Biochemist: The target is an addiction module antitoxin from Cyanophyceae, possibly a single domain of it: MVEIRFTEPFRKRIKKLAKRYRSIQKDIAPIIKQLQEGILIGEQITDIKATVFKVRAKNSDIPSGKSGGYRLIYQVISPTLILLLVIYAKSDQITISSTEIKRLIQETFNQ

The starting binder is a nanobody, numbered sequentially along its chain: QVQLVESGGGLVQAGGSLRLSCAASGSTFSINSMGWYRQAPGKQRDFLAVIFKSGRALYADSVKGRFTISRDNAKNTAYLQMNSLKVEDTAVYYCAADTIADLLGEYWGQGTQVTVSS

The predicted pose of the binder on its target:
């Protein structure tokens, strides 16, 4: 079982998104479950020294026929520990820079 | 629902030690992690440490080596041992817990004051 750390930047972002997208918890829960099982879903971001992935999640609150959804960024600290760094809606933010991801990693402390 | 009660704060001289306790009650089975934060007047709340049911702990760089988080699963209680205290450690210390079942929910204690005098 992989332990999941919900970082403060992640919590602030998901709470803000929940005000606009009421189904976000249901949409994200499957991703959290897979990560707890050790399944490293998504694509690795290779221009960052740390082991970081970006995964896409469905946004059930977006009108039919509109592309998008959420992007969740997570860091693998060890085989048994994952940090959730940030989440954003594609409709609000096209992408997140490597500089911002590096900043979030620096605010998260490895053991 | 989870309720958290902090204890153990107080006045201590620089270089001294304090042990904070955070007792959890209610639906404690659902707790993913327990952690400690602090907030000095006029500053943002700072993360200090977090501990999982497994006993695995993570620390902020600013307190690594001086602070130790631990837990007693039978008592549903987390502890923060604070050694080599500095005046800069003066703050209200908060216990927090989260759950995976409610990604939007955080549970916080009311805080306990720690004052470090020179």
């Amino acid at each position: 079982m992989v332990e999941i750390r919900f970082t403060e930047p992640f919590r602030k972002r998901i709470k803000k998104l929940a005000k606009r997208y009421r189904s976000i918890q249901k949409d994200i829960a499957p991703i959290i479950k897979q990560l707890q099982e050790g399944i490293l879903i998504g694509e690795q971001i290779t221009d960052i020294k740390a082991t970081v992935f970006k995964v896409r999640a469905k946004n059930s609150d977006i009108p039919s026929g509109k592309s998008g959804g959420y992007r969740l960024i997570y860091q693998v600290i060890s085989p048994t520990l994952i940090l959730l760094l940030v989440i954003y809606a594609k409709s609000d933010q096209i992408t997140i820079s490597s500089t911002e991801i590096k900043r979030l990693i620096q605010e998260t402390f490895n053991q | 629902q989870v309720q958290l009660v902090e204890s153990g704060g107080g006045l201590v001289q620089a270089g001294g030690s304090l042990r904070l306790s955070c007792a959890a009650s209610g639906s404690t089975f659902s707790i993913n992690s327990m952690g400690w934060y602090r907030q000095a007047p006029g500053k943002q709340r700072d993360f200090l440490a977090v501990i999982f049911k497994s006993g695995r702990a993570l620390y902020a760089d600013s307190v690594k080596g001086r602070f130790t988080i631990s837990r007693d699963n039978a008592k549903n209680t987390a502890y923060l041992q604070m050694n080599s205290l500095k005046v800069e450690d003066t703050a209200v210390y908060y216990c927090a817990a989260d759950t995976i079942a409610d990604l939007l929910g955080e549970y916080w204690g009311q805080g306990t004051q720690v004052t470090v005098s020179s």

Where do they meet?

Structural biologist: The nanobody's CDR2 lies against the target's strand residues Glu3, Ile4, Arg5 and Leu81, with CDR1 and the framework contributing nearby. CDR3 reaches the target's Phe6 and a helical surface, where Ile14, Ala18, Ile28 and Ile32 sit alongside the polar Arg11, Lys15 and Gln25. Every structure and binding effect here is a computed estimate rather than a measurement.

Biochemist: Should the A57L mutant bind worse than the starting design?

Structural biologist: Yes, it is predicted to bind worse. Neither alanine nor leucine at this CDR2 position keeps a steady contact, so the cause is unclear. The effect may be indirect, since the binder's neighbouring Arg56 loses its hydrogen bond to target Ser78. The starting design remains the current lead.

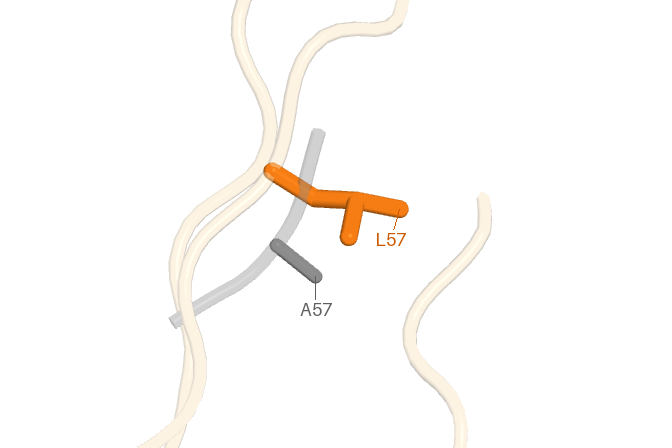
A57L, with no target residue near enough to draw; close-ups show the old side chain in gray, the new in orange and target residues in blue. Each close-up shows one of several predicted models, with close polar atoms joined by dashes; the text goes by what most predictions agree on, which may be fewer bonds.

Biochemist: How do I100V and L103G together affect the bound state?

Structural biologist: They are predicted to destabilise it severely, leaving no reliable pose. In CDR3, Ile100 rests on target Phe6 and Gln36, while Leu103 contacts Phe6, Ile14, Gln25, Ile28 and Ile32. Both substitutions remove hydrophobic bulk, and glycine adds flexibility, but their effects cannot be separated.

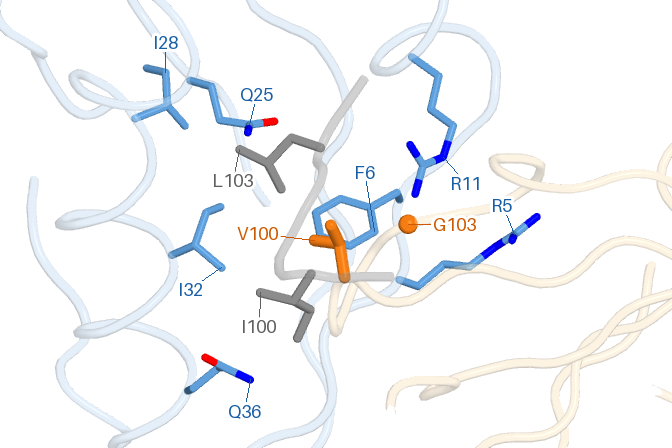
I100V and L103G laid onto the earlier pose, near target Phe6, Gln25, Ile28, Ile32 and Gln36.

Biochemist: Is F52W with I100Y expected to enhance or reduce affinity?

Structural biologist: To reduce it sharply, with no convincing complex. CDR2's Phe52 fits against target Glu3, Ile4, Arg5 and Leu81. Larger rings here and at position 100 could crowd the interface, though either substitution might be responsible.

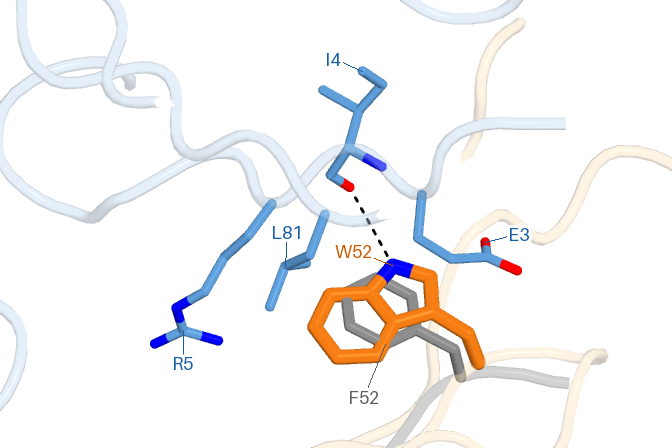
F52W beside target Glu3, Ile4, Arg5 and Leu81.

Biochemist: Would dropping the D102N, G105R mutant mean missing a better binder?

Structural biologist: Yes, it is predicted to bind better and becomes the current lead. In CDR3, Asp102 only grazes target Gln25, whereas Asn102 hydrogen-bonds to it; an amide can both donate and accept. Gly105 brushes target Arg11, and Arg105 finds no lasting partner. The new bond is a plausible explanation, but neither substitution appears alone.

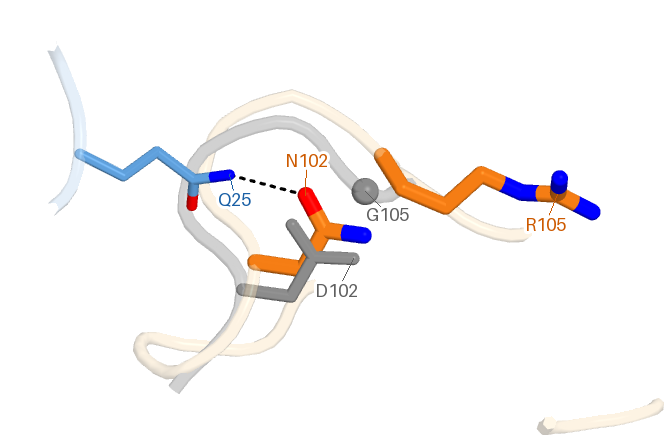
D102N and G105R, with target Gln25.

Biochemist: Is L103I an improvement over the current lead?

Structural biologist: Yes, a predicted improvement, and it is carried forward. In the lead it is made from, Leu103 packs against just Phe6 and Ile14 of the target. Isoleucine also reaches Gln25, Ile28 and Ile32, as leucine does in the starting design, and keeps the backbone hydrogen bond to Gln25. Its branching may suit this hydrophobic patch better, even though the binder's Asn102 loses its bond.

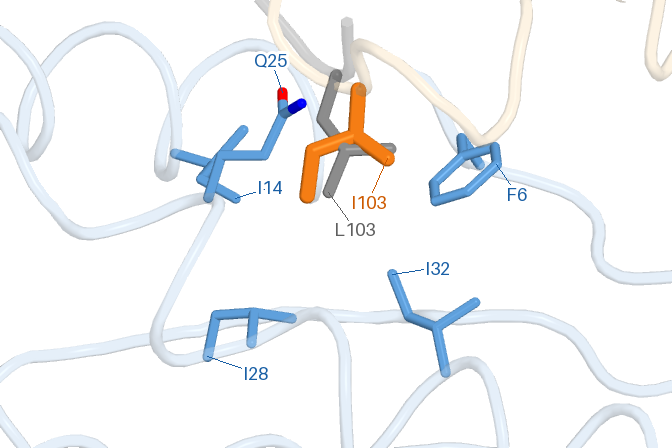
L103I among target Phe6, Ile14, Gln25, Ile28 and Ile32.

Biochemist: Where does I100R stand relative to the current lead?

Structural biologist: Far behind in the predictions, without a dependable pose. Ile100 now contacts target Phe6, Ile32 and Gln36, and burying a long, charged side chain in that largely nonpolar spot is probably costly.

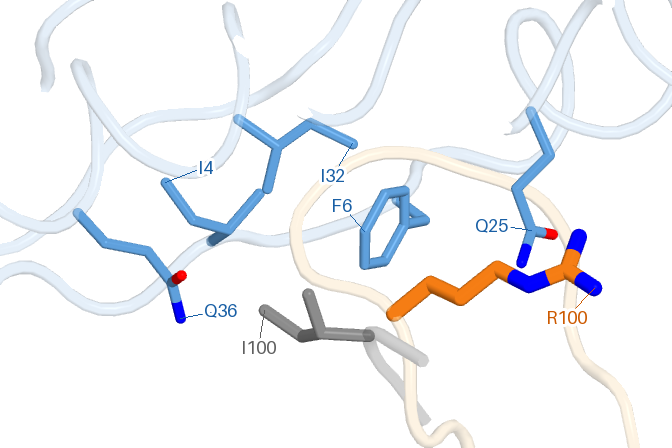
I100R laid onto the earlier pose, near target Phe6, Ile32 and Gln36.

Biochemist: Should N32D with L58P bind worse than the current lead?

Structural biologist: Yes, much worse by prediction, and no clear binding mode emerges. CDR1's Asn32 hydrogen-bonds to the backbone of target Ile4, and CDR2's Leu58 leans on target Leu81. Aspartate lacks the amide's donor group, while proline could distort the binder's backbone. Either might account for it.

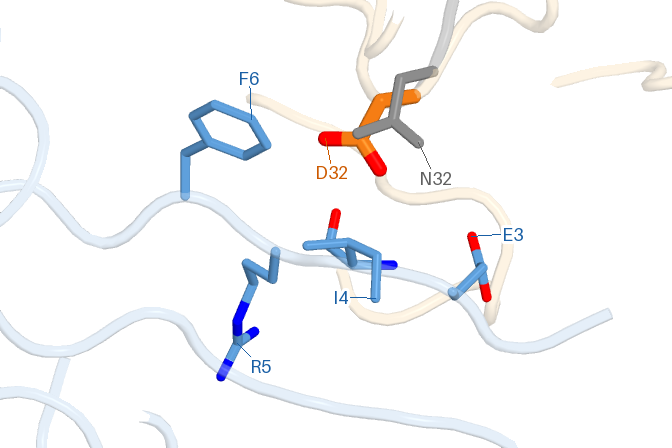
N32D beside target Glu3, Ile4, Arg5 and Phe6.

Biochemist: What does L104E do to the bound state?

Structural biologist: It is predicted to destabilise it. CDR3's Leu104 covers Ile14 and Ala18 on a target helix. Glutamate retains only the Ala18 contact and gains no salt bridge to nearby Lys15, so it seems to give up hydrophobic packing for little return.

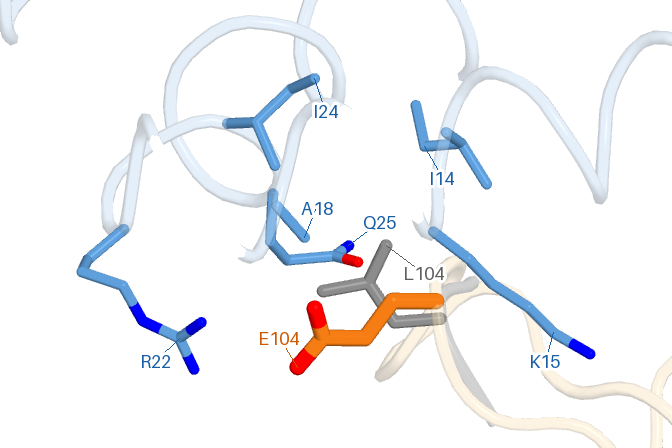
L104E near target Ile14, Lys15 and Ala18.

Biochemist: Is S54D expected to enhance or reduce affinity?

Structural biologist: To reduce it greatly; the binder has no trustworthy placement. Ser54 in CDR2 hydrogen-bonds to target Glu3. Aspartate replaces that hydroxyl with a negative charge, which probably repels the glutamate.

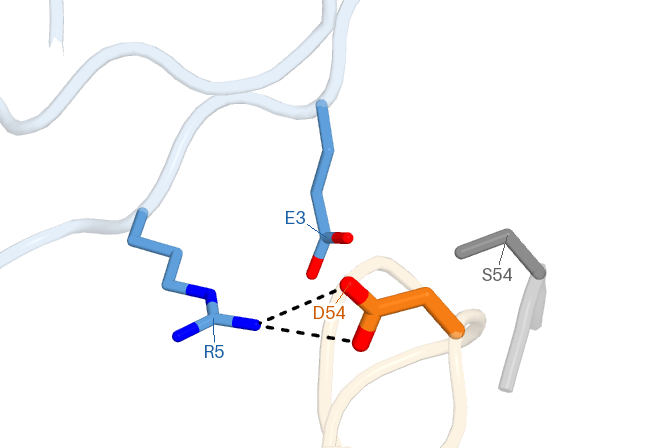
S54D with target Glu3 and Arg5.

Biochemist: Would leaving out D98N mean missing a better binder?

Structural biologist: No, predicted binding falls steeply and the pose becomes uncertain. Asp98 in CDR3 forms a salt bridge with target Arg11. Asparagine is nearly the same shape but neutral, which suggests that the charge itself matters.

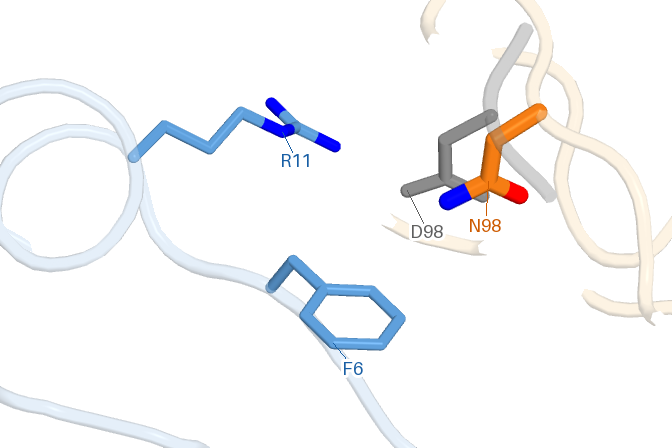
D98N laid onto the earlier pose, with target Phe6 and Arg11.

Biochemist: Does F52N improve on the current lead?

Structural biologist: No, it is a large predicted step backward. Asparagine still touches target Glu3 and hydrogen-bonds to Arg5, but the ring's packing against Ile4, Arg5 and Leu81 disappears. The binder's Tyr37 also loses its bonds to target Arg5 and Glu8. A small polar group appears to be a poor replacement for a hydrophobic one here.

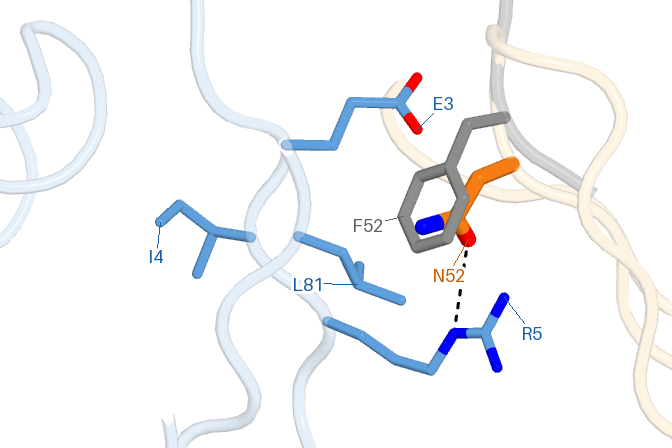
F52N beside target Glu3, Ile4, Arg5 and Leu81.

Biochemist: Where does A101S stand?

Structural biologist: About level with the current lead in predicted binding, so it is not adopted. This CDR3 residue hydrogen-bonds to target Gln25 through its backbone, which serine does just as alanine does. The hydroxyl adds no contact.

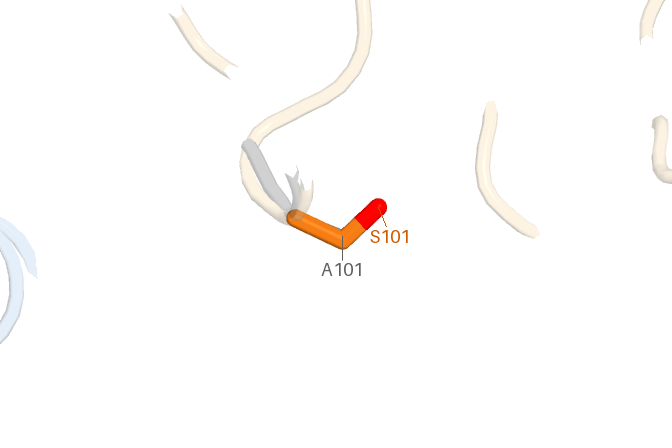
A101S, with no target residue close enough to draw.

Biochemist: Should R56N bind worse than the current lead?

Structural biologist: No, it should bind better, according to the model, and becomes the current lead. Arg56 in CDR2 hydrogen-bonds to target Ser78 and lies against Leu81. Asparagine instead bonds to Glu3 and to Thr80, including its backbone. The binder's Lys53 and Ser54 gain backbone bonds to Glu3, so the shorter side chain may let the loop settle closer. In CDR3, Asn102 regains its bond to target Gln25, while Ala101 loses its own and Ile103 leaves target Ile28.

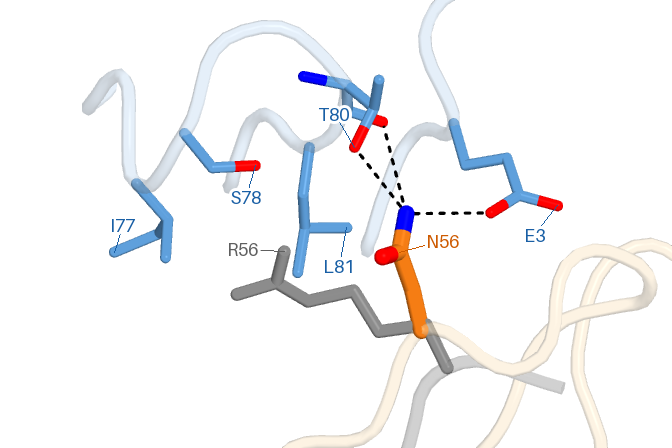
R56N near target Glu3, Ser78, Thr80 and Leu81.

Biochemist: How do L58F and D98Y together affect the bound state?

Structural biologist: They are predicted to destabilise it badly, with no credible pose. Tyrosine cannot make Asp98's salt bridge to target Arg11, a loss that may suffice, given D98N. What phenylalanine does in Leu58's place against target Leu81 is unresolved.

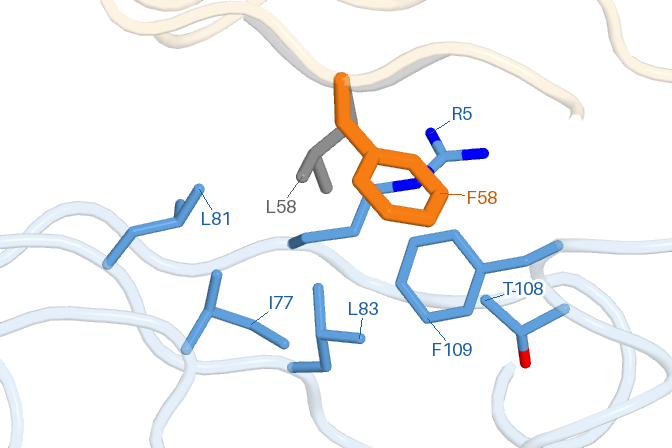
L58F laid onto the earlier pose, near target Arg5, Leu81, Leu83 and Phe109.

Biochemist: Is F52L expected to enhance or reduce affinity?

Structural biologist: Neither, so Phe52 stays. Of the ring's partners on the target, leucine keeps only Glu3, but the binder's Asn56 gains contact with target Leu81, and Leu58 with Leu83. Asparagine at 52 loses similar packing and fares far worse, so staying hydrophobic, with some help from the neighbours, may be what counts.

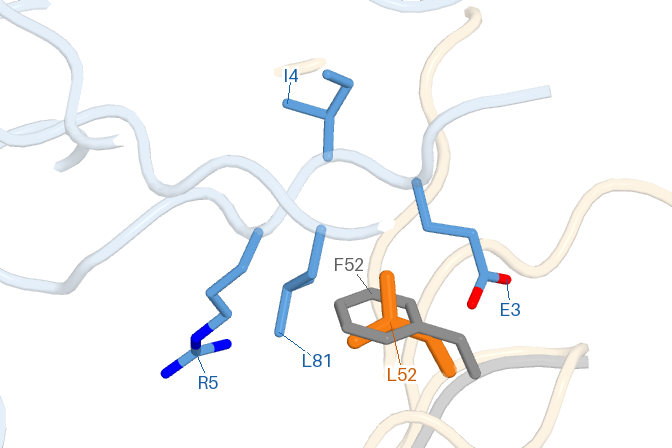
F52L beside target Glu3, Ile4, Arg5 and Leu81.

Biochemist: Would skipping L104R mean missing a better binder?

Structural biologist: No, predicted binding declines drastically, and no pose is well supported. Arginine puts a charge where Leu104 meets target Ile14 and Ala18, close to the positive Arg11 and Lys15. Glutamate also does poorly here, so the position seems to want a nonpolar side chain, with repulsion perhaps adding to arginine's cost.

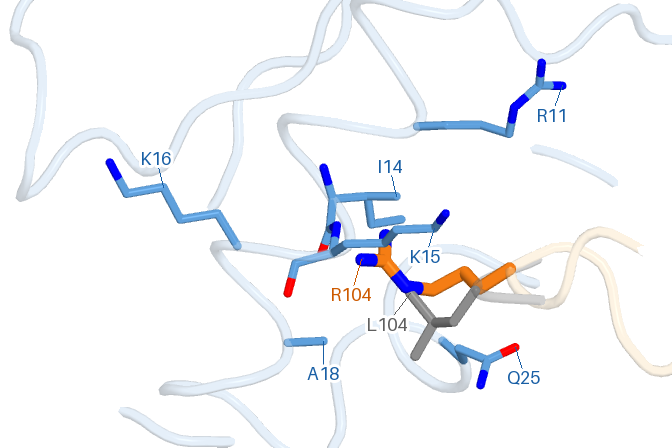
L104R laid onto the earlier pose, near target Arg11, Ile14, Lys15 and Ala18.

Biochemist: Is S54E with L58F an improvement?

Structural biologist: No, it is predicted to be a major step backward. Phe58 still contacts target Leu81. Glu54 keeps the backbone bond to target Glu3 but loses serine's side-chain bond, and the binder's Asn56 lets go of target Thr80. Acid facing acid is the likelier cause, echoing S54D, though Phe58 could contribute.

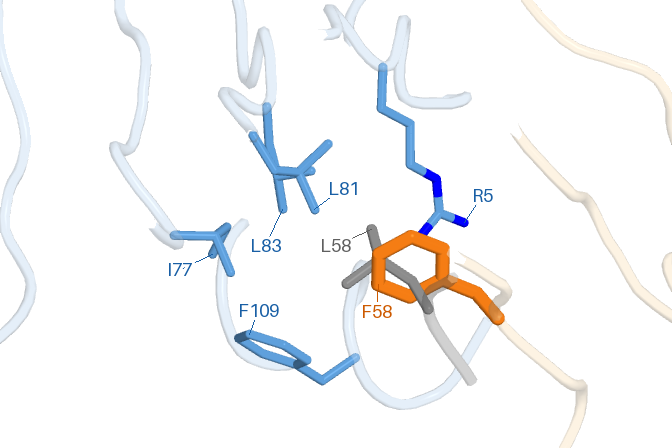
L58F near target Arg5, Leu81, Leu83 and Phe109.

Biochemist: Where does F52K stand relative to the current lead?

Structural biologist: A long way behind, by prediction, with no settled placement. Lysine might pair with target Glu3, but it would also sit beside Arg5 and bring charge to where Phe52 meets Ile4 and Leu81. That again suggests a preference for hydrophobic character.

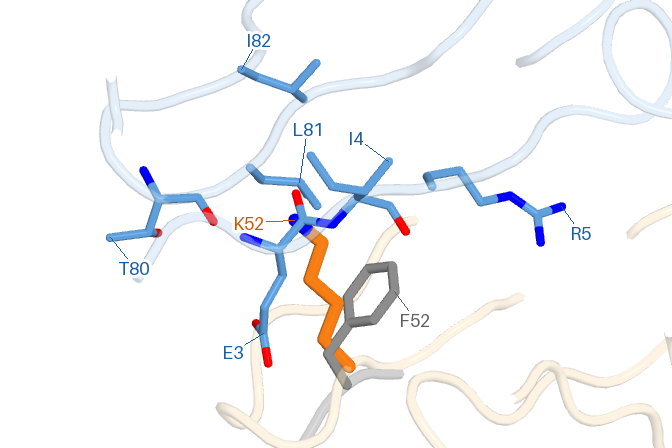
F52K laid onto the earlier pose, near target Glu3, Ile4, Arg5 and Leu81.

Biochemist: Should N32I with V50E bind worse than the current lead?

Structural biologist: Yes, it is predicted to bind far worse. The binder's Ile32 touches target Phe6 but forfeits asparagine's bond to the Ile4 backbone. In CDR2, Glu50 keeps valine's contact with target Arg5 and adds a salt bridge, while the binder's Tyr37 loses its bond to that arginine. The new bridge apparently cannot offset the losses, and neither substitution can be blamed alone.

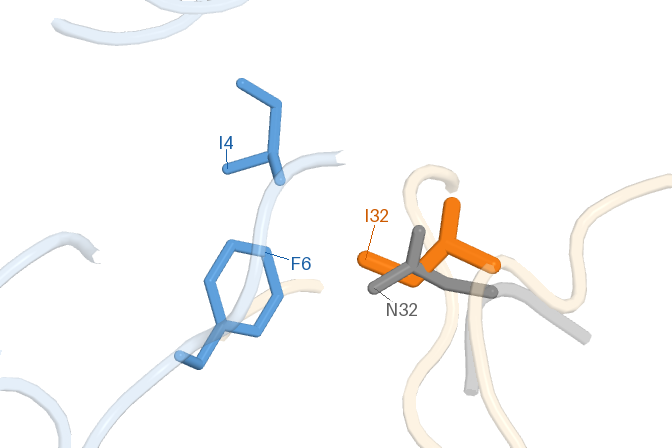
N32I with target Ile4 and Phe6.

Biochemist: Which design is best overall?

Structural biologist: The one carrying R56N, D102N, L103I and G105R, which is predicted to bind far better than the start, with a confidently modelled interface: QVQLVESGGGLVQAGGSLRLSCAASGSTFSINSMGWYRQAPGKQRDFLAVIFKSGNALYADSVKGRFTISRDNAKNTAYLQMNSLKVEDTAVYYCAADTIANILREYWGQGTQVTVSS

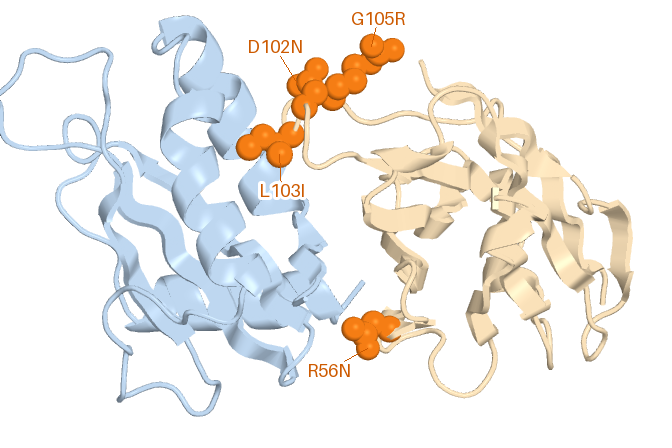
The final complex, with the target in pale blue, the binder in pale orange and side chains that differ from the start as orange spheres.

Biochemist: So what does this target want from a binder?

Structural biologist: On its helical side, the predictions favour aliphatic residues in CDR3: Ile100 and Ile103 against target Phe6 and Ile32, and Leu104 against target Ile14 and Ala18. They also favour a negative charge at binder position 98, facing target Arg11. Asn102 and Arg105 are supported only as a pair.

Along the target's strands, they favour phenylalanine or leucine at binder position 52, with the small polar Ser54 and Asn56 bonding to target Glu3, and Asn56 also to Thr80. The binder's Asn32, Val50 and Leu58 look worth retaining, although they change only in double mutants.

The predictions argue against charges at binder positions 52, 100 and 104, an acid at 54, neutralising 98 and, for less obvious reasons, leucine at 57. A new hydrogen bond or salt bridge is no guarantee of better predicted binding when it comes at the expense of existing contacts.